Designing a minibinder against a bacterial major exported protein

This site on the bacterial major exported protein posed a mixed chemical problem. An exposed strand edge offered backbone hydrogen bonds, the neighbouring helix mingled nonpolar surface with charged side chains, and an acidic loop lay at one end. A 63-residue minibinder had to meet all three, using a strand and a helix of its own.

Target sequence: MAGYMKFDGIDGECKDDKHKSWIDVLSFSQAVHQPGGGATGTARRRGDVILDDISVAKLLDKSSPKIAEAVCKGRVFPKVEIELTASYTDAGRVTYYRYELKNVLVTSYAISGATQSEDVPTEDFSLNFEEIKVTYTENDNAGKKKGNIEYSWKVEEGTT

Starting binder: GHPIPFRDAKTGRQLAVIEIYADDLEGSKRRALRNVDRIRNPRYRRRLREFAEALFELLIASQ

The predicted pose of the binder on its target:
Amino acid sequence: MAGYMKFDGIDGECKDDKHKSWIDVLSFSQAVHQPGGGATGTARRRGDVILDDISVAKLLDKSSPKIAEAVCKGRVFPKVEIELTASYTDAGRVTYYRYELKNVLVTSYAISGATQSEDVPTEDFSLNFEEIKVTYTENDNAGKKKGNIEYSWKVEEGTT
Amino acid sequence: GHPIPFRDAKTGRQLAVIEIYADDLEGSKRRALRNVDRIRNPRYRRRLREFAEALFELLIASQ
């Protein structure tokens, strides 16, 4: 499985034929919370769901100063895309999940490195967003597209 | 200002920080490069120095 991410106006170093100049992603995570689930005795608020910021980890590369600049300036990206791919013998690398985040703010940024390693430093940052759309693409055993299933969620004002 | 911490991957300890103050970008750059130069690993020092220089070039050019 390989993950790729795109910010408008920020080129990464991805060499994949279908994601040229995208950003290679090592990992990303999202958490969903229900108010009151494990919280301190506060009354439940209408059962609304809270979507946490997405955390992203990647290697330090040429996109890194521009992402850090976006944090410093509070830049809002109308769209940020994340694609997950699977490999098939004949079809090659095929996207099976696509995440589209709308009105995205990069809300934190940190760099990490192991002092005894020669590995490239990593960076971690968080994405706050107003809306997320997830598209699952069903593929047959040869990796050919059969259809799409789409889900979307909005972060509700002040209550969710 | 905006802090960008550099952490030890094994311990999570903050080894250095780059602080950006929009009203003093040249001073922020000087302090950032000084802090990065304290990193003992020469490969990481070089990469973080390149990162910091590129970041401040972008920030200063956009004033």

All structures and binding changes here were computed by modelling the interfaces, not measured. Each candidate was built on the best design so far, the baseline, and compared with it. Substitutions always refer to the binder.

1. L59I changed a leucine in the binder's interface helix that rested against target Glu69. Predicted affinity for the L59I variant went down. Isoleucine only grazed target Glu69 and Lys73, probably because branching closer to the backbone left it less able to reach across.

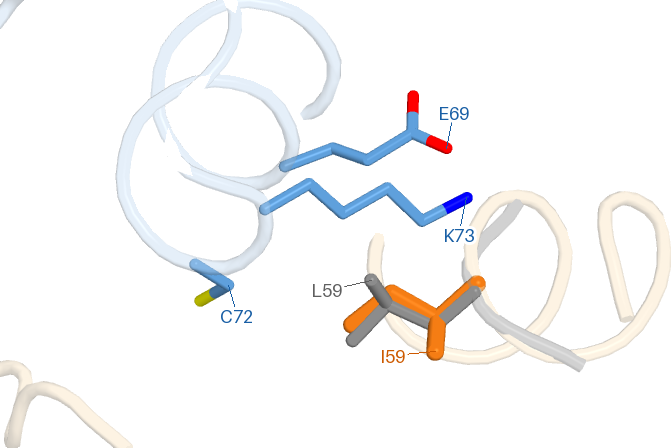
L59I beside target Glu69, Cys72 and Lys73, with the old side chain gray, the new one orange and target residues blue. In every panel, a dashed line is a polar contact in that particular model; only those that persist from model to model count as bonds in the text.

2. I20K put a charge on the binder's second strand, where isoleucine touched target Cys72. For this variant, the predicted affinity declined. Lysine still reached Cys72, but binder His2 lost its hydrogen bond to that residue's backbone. A charged group may have suited this small nonpolar contact poorly.

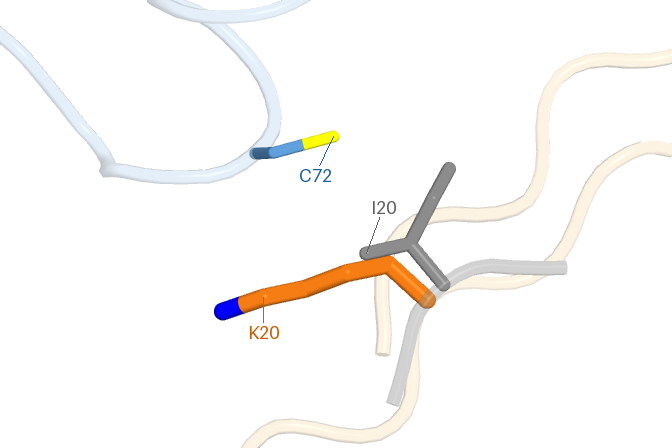
I20K with target Cys72.

3. F6H replaced a phenylalanine on the binder's first strand that lay across target Ile111, Ser112 and Gly113, while K10R changed a loop residue with no steady target contact. Together they yielded a far looser predicted binder, for which no reliable bound arrangement emerged. Trading a nonpolar ring for a smaller, polar one was the likelier cause, although the substitutions were not separated.

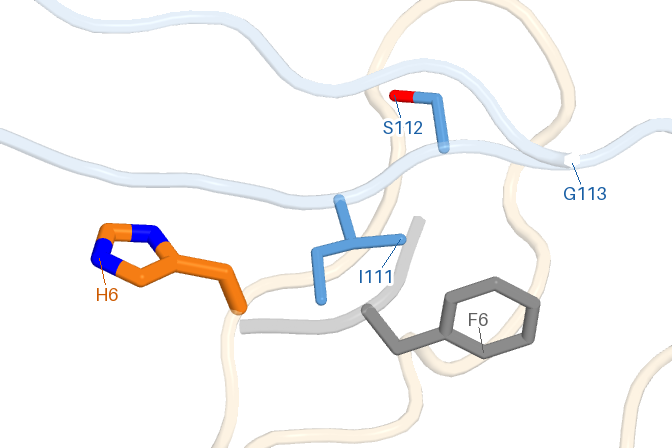
F6H, laid onto the earlier design's pose, with target Ile111, Ser112 and Gly113.

4. D8L altered a strand aspartate that brushed target Gly113 and Thr115, and N41G removed a loop asparagine hydrogen-bonded to the Thr115 backbone. Predicted binding fell far below the baseline, and the model could not place the binder with confidence. A lost hydrogen bond, a floppier loop or a leucine in polar surroundings could each have contributed.

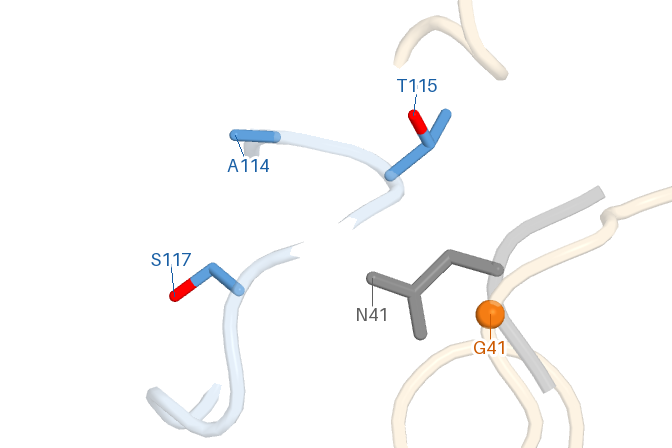
N41G near target Ala114, Thr115 and Ser117.

5. R47Y exchanged a helix arginine lying against target Val120 and Pro121. Predicted affinity for the R47Y variant went up, and it became the baseline. Tyrosine kept the same partners. Both are nonpolar, so a broad aromatic face presumably covered them better than a flexible, charged chain had, despite the acidic residues nearby.

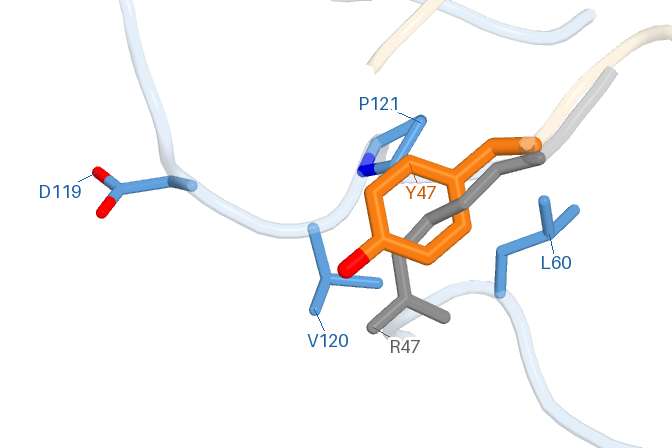
R47Y with target Leu60, Asp119, Val120 and Pro121.

6. F6A removed the ring over target Ile111, Ser112 and Gly113, and L59V shortened the leucine that now touched target Glu69 and Lys73. For this pair, the predicted affinity declined steeply, leaving no trustworthy complex to inspect. Both substitutions took away nonpolar surface, and valine shared the early branching of the isoleucine tried at 59, so both may have done harm.

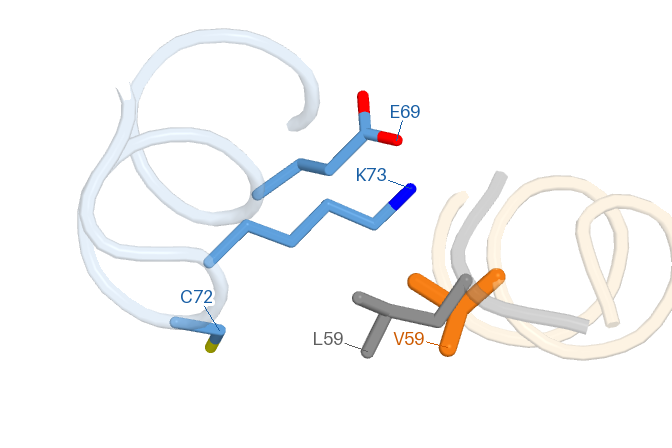
L59V, laid onto the earlier design's pose, with target Glu69, Cys72 and Lys73.

7. P5F replaced a strand proline that touched target Ala110 and made a backbone hydrogen bond with target Ile111. L58A trimmed a helix leucine spanning target Pro65, Lys66 and Glu69. The pair yielded a looser binder in the model. The backbone bond survived, but the Ala110 contact went and alanine reached only Glu69. Binder Phe6 and Leu48 also lost contact with target Gly113 and Ile111, respectively. Thinner packing apparently outweighed a new hydrogen bond from binder Asp8 to target Thr115.

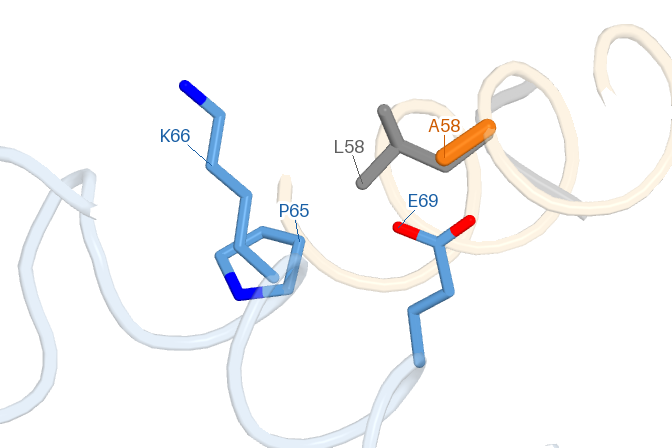
L58A with target Pro65, Lys66 and Glu69.

8. D8R reversed the charge of the aspartate skimming target Gly113 and Thr115. R43Y replaced a helix arginine that formed a salt bridge with target Glu118 and hydrogen-bonded to its backbone. Predicted binding was far down against the baseline, with no dependable docking. Loss of the charge pair was a plausible cause, but the new arginine at 8 could not be excluded.

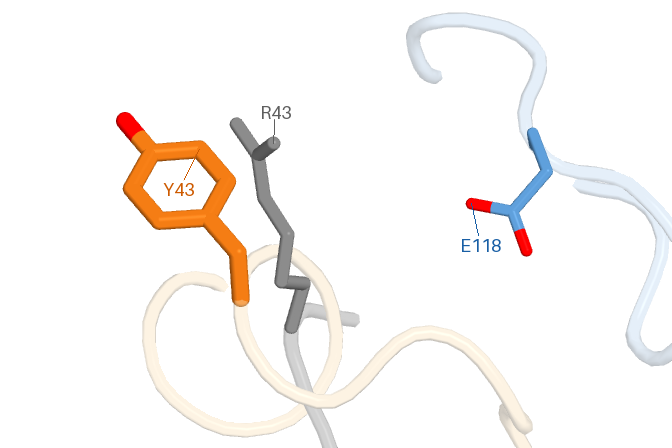
R43Y with target Glu118.

9. L58F enlarged the leucine covering target Pro65, Lys66 and Glu69. Predicted affinity for the L58F variant went down. The ring found no new partners. On the binder's strand side, Ile4 lost target Ile111 and Phe6 lost target Ser112, which binder Ala9 picked up. The changed shape may have shifted how the whole binder sat.

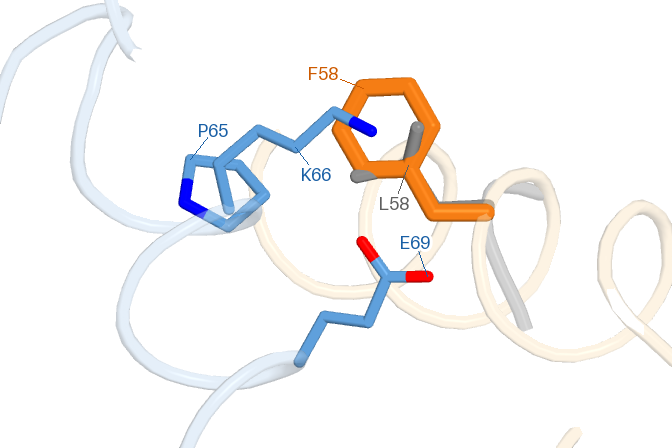
L58F with target Pro65, Lys66 and Glu69.

10. F6H again put histidine in place of the ring over target Ile111, Ser112 and Gly113, this time with L48I, at a helix leucine that also touched Ile111. The predicted affinity declined sharply, and the binder's placement became uncertain. A second large loss with histidine strengthened the suspicion that Phe6 mattered, although isoleucine at 48 might also have disturbed the packing.

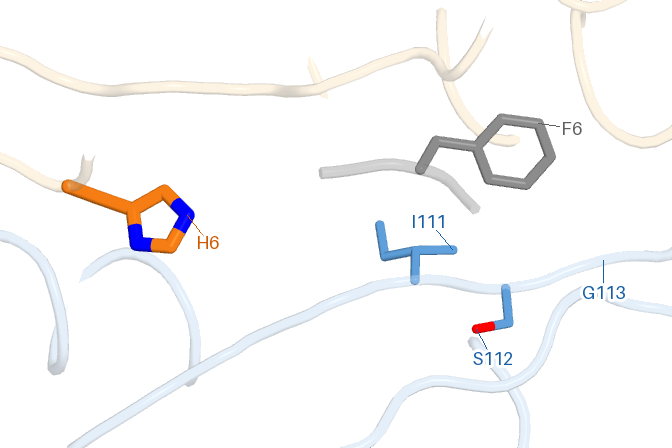
F6H, laid onto the earlier design's pose, beside target Ile111, Ser112 and Gly113.

11. I4F changed a strand isoleucine touching target Tyr109 and Ile111, and L58Y changed the leucine over target Pro65, Lys66 and Glu69. These substitutions yielded a looser predicted binder. Phe4 kept Tyr109 and reached target Ala68, Val71 and Cys72, but gave up Ile111, while Tyr58 had leucine's old partners. Wider contact evidently did not guarantee a better fit, and the earlier L58F result suggested that the ring at 58 bore some of the cost.

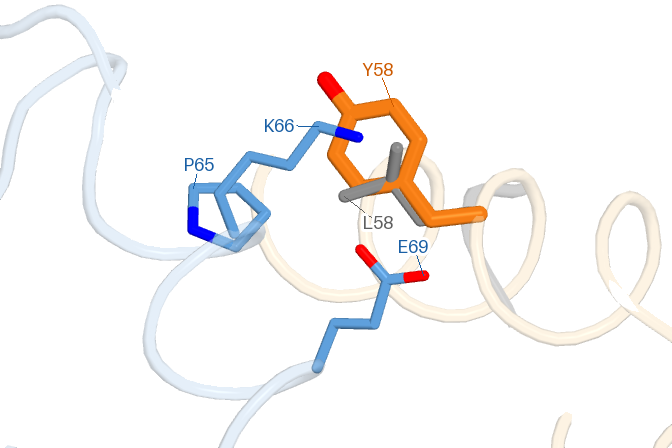
L58Y with target Pro65, Lys66 and Glu69.

12. N41H replaced the asparagine now hydrogen-bonded to the backbones of target Thr115 and Ser117, and L55A shortened a helix leucine against target Ala68 and Glu69. Modelled binding was down relative to the baseline. Histidine lay against Thr115 and kept that bond but lost the one to Ser117, and alanine touched only target Pro65. Either loss could have accounted for the result.

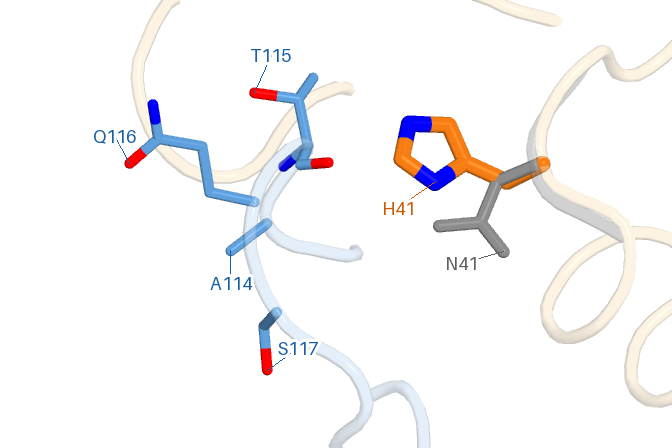
N41H with target Ala114, Thr115, Gln116 and Ser117.

13. H2Y changed a strand histidine that touched target Cys72 and hydrogen-bonded to its backbone. Y44M replaced a helix tyrosine that contacted target Gly113, Ala114 and Pro121 and bonded to the backbones of target Ala114 and Asp119. Predicted affinity for this variant went up, and both substitutions entered the baseline. Tyr2 settled against target Val71 and bonded to the target Tyr109 backbone, whereas Met44 retained only Pro121. The new anchoring at 2 may have paid for the losses at 44, but neither change was tested alone.

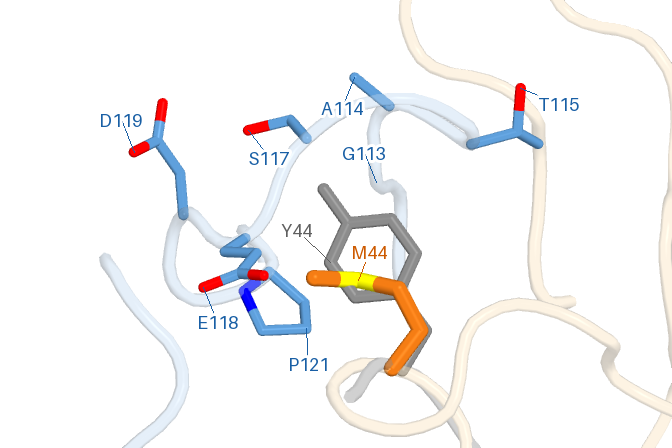
Y44M with target Gly113, Ala114, Thr115, Ser117, Glu118, Asp119 and Pro121.

14. M44Q made the methionine beside target Pro121 polar, and L48M changed the leucine against target Ile111. For this pair, the predicted affinity improved, and both were carried forward. Gln44 hydrogen-bonded to the backbones of target Ser117 and Asp119, while Met48 stayed on Ile111. The amide may have satisfied exposed loop backbone, and the unbranched methionine may have fitted more easily. The gain came despite binder Leu15 and Leu59 losing touch with target Thr115 and Lys73, respectively.

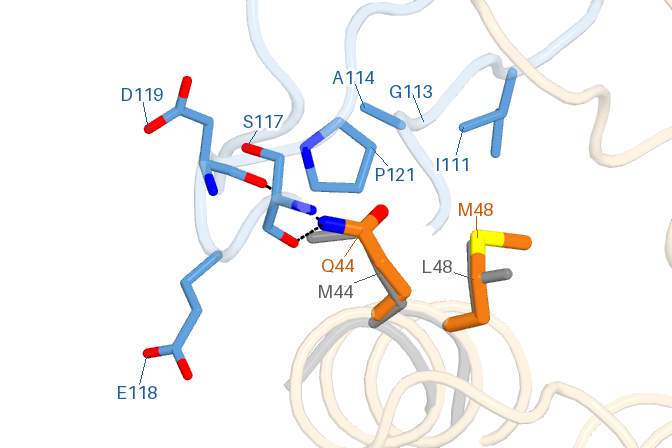
M44Q and L48M with target Ile111, Gly113, Ala114, Ser117, Glu118, Asp119 and Pro121.

15. F51Y added a hydroxyl to the helix phenylalanine nestled among target Leu60, Ser64, Pro65, Ala68, Tyr109 and Ile111. It yielded a looser binder in the model. Tyrosine kept these neighbours and hydrogen-bonded to Tyr109, but binder Tyr2 lost its bond to that residue's backbone. One bond was traded for another, probably with an added cost for burying a hydroxyl in a largely nonpolar pocket.

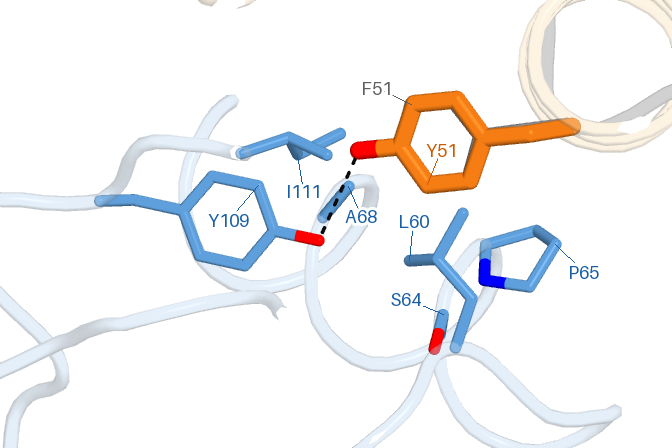
F51Y with target Leu60, Ser64, Pro65, Ala68, Tyr109 and Ile111.

16. F6K replaced the ring over target Ile111, Ser112 and Gly113, and L55E replaced the leucine against target Ala68 and Glu69. Predicted binding was far below the baseline, and no convincing complex formed in the model. Both substitutions put charge where nonpolar side chains had packed, and the glutamate may also have been repelled by Glu69.

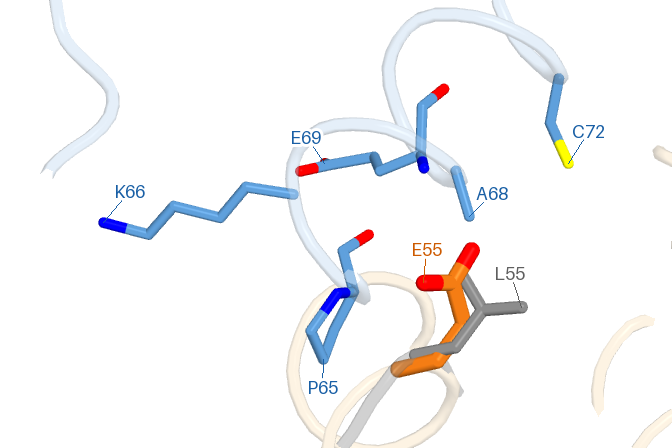
L55E, laid onto the earlier design's pose, with target Pro65, Lys66, Ala68, Glu69 and Cys72.

17. D8E lengthened the aspartate that by now rested against target Thr115. Predicted affinity for the D8E variant stayed about the same, so the baseline kept aspartate. Glutamate held the contact and added a hydrogen bond to the Thr115 backbone, whose value was perhaps offset by having to order a longer side chain.

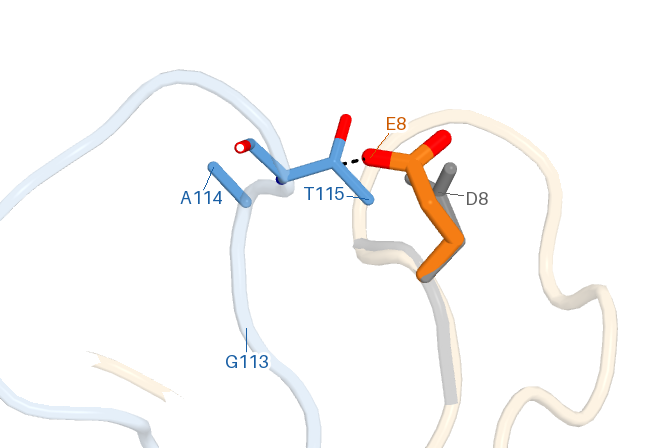
D8E with target Gly113, Ala114 and Thr115.

18. P5K replaced the proline that touched target Ala110 and paired with the target Ile111 backbone. Q44E charged the glutamine bonded to the backbones of target Ser117 and Asp119. The predicted affinity declined. Lysine kept the strand pairing but lost Ala110. Glutamate gave up glutamine's bonds, instead touching target Gly113 and bonding to the target Ala114 backbone. Binder Tyr2 lost its bond to target Tyr109, and binder Ala9 and Asn41 lost some packing. An acid beside an acidic loop was a likely liability, as was the missing proline.

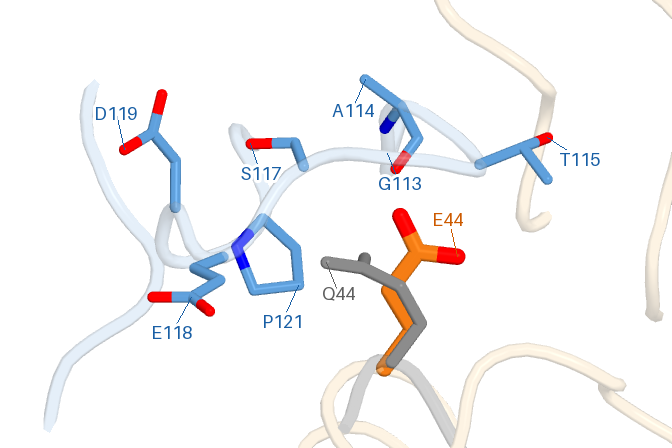
Q44E with target Gly113, Ala114, Thr115, Ser117, Glu118, Asp119 and Pro121.

19. Q44H offered a ring in place of the same glutamine, bonded to target Ser117 and Asp119. It yielded a binder predicted to be about equivalent to the baseline, which was retained. Histidine preserved those backbone bonds and touched target Gly113 and Pro121, with small gains and losses nearby. Its ring nitrogens apparently stood in for the amide, and the extra packing brought no net benefit.

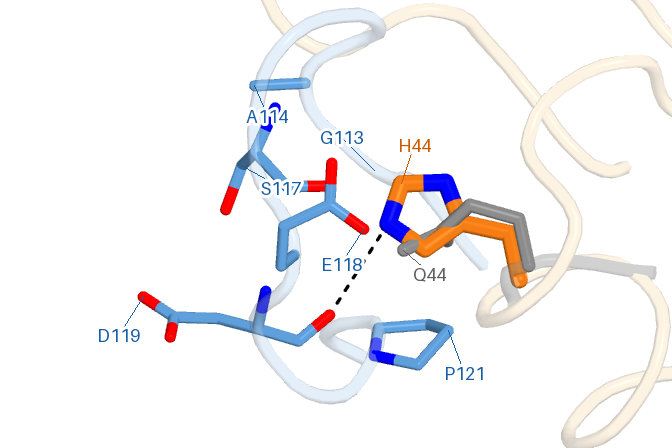
Q44H with target Gly113, Ala114, Ser117, Glu118, Asp119 and Pro121.

The best design was candidate 14, carrying H2Y, Y44Q, R47Y and L48M relative to the start. It was predicted to bind far better than the starting binder, with a confidently modelled interface.

Final binder: GYPIPFRDAKTGRQLAVIEIYADDLEGSKRRALRNVDRIRNPRQRRYMREFAEALFELLIASQ

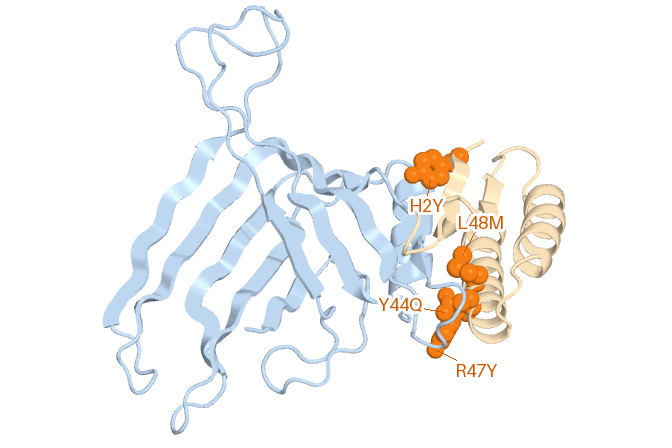
The final complex, with the target pale blue, the binder pale orange and side chains differing from the start as orange spheres.

Along the target's strand, the predictions favored backbone pairing from binder Pro5, Arg7 and Ala9 to target Ile111 and Gly113, with nonpolar cover from binder Ile4, Phe6 and Met48 and an anchoring Tyr2. Every candidate lacking Phe6 fared far worse, though each carried a second substitution. Against the target's helix, they favored a hydroxyl-free Phe51 in the pocket, leucines at binder positions 55, 58 and 59, and isoleucine at 20. Smaller, aromatic, early-branching or charged replacements at these last four positions appeared only in poorer candidates.

At the target's acidic loop, the predictions favored tyrosine at binder position 47 over target Val120 and Pro121, and glutamine or histidine at 44 to bond with the backbone, rather than glutamate. Binder Asn41 and Arg43 seemed worth keeping, on the evidence of paired substitutions only, and either acid served at 8. Overall, the modelled site preferred well-fitted nonpolar side chains on its nonpolar patches and neutral hydrogen bonding to its loop backbone, and did not reward bulk or an extra hydrogen bond for its own sake.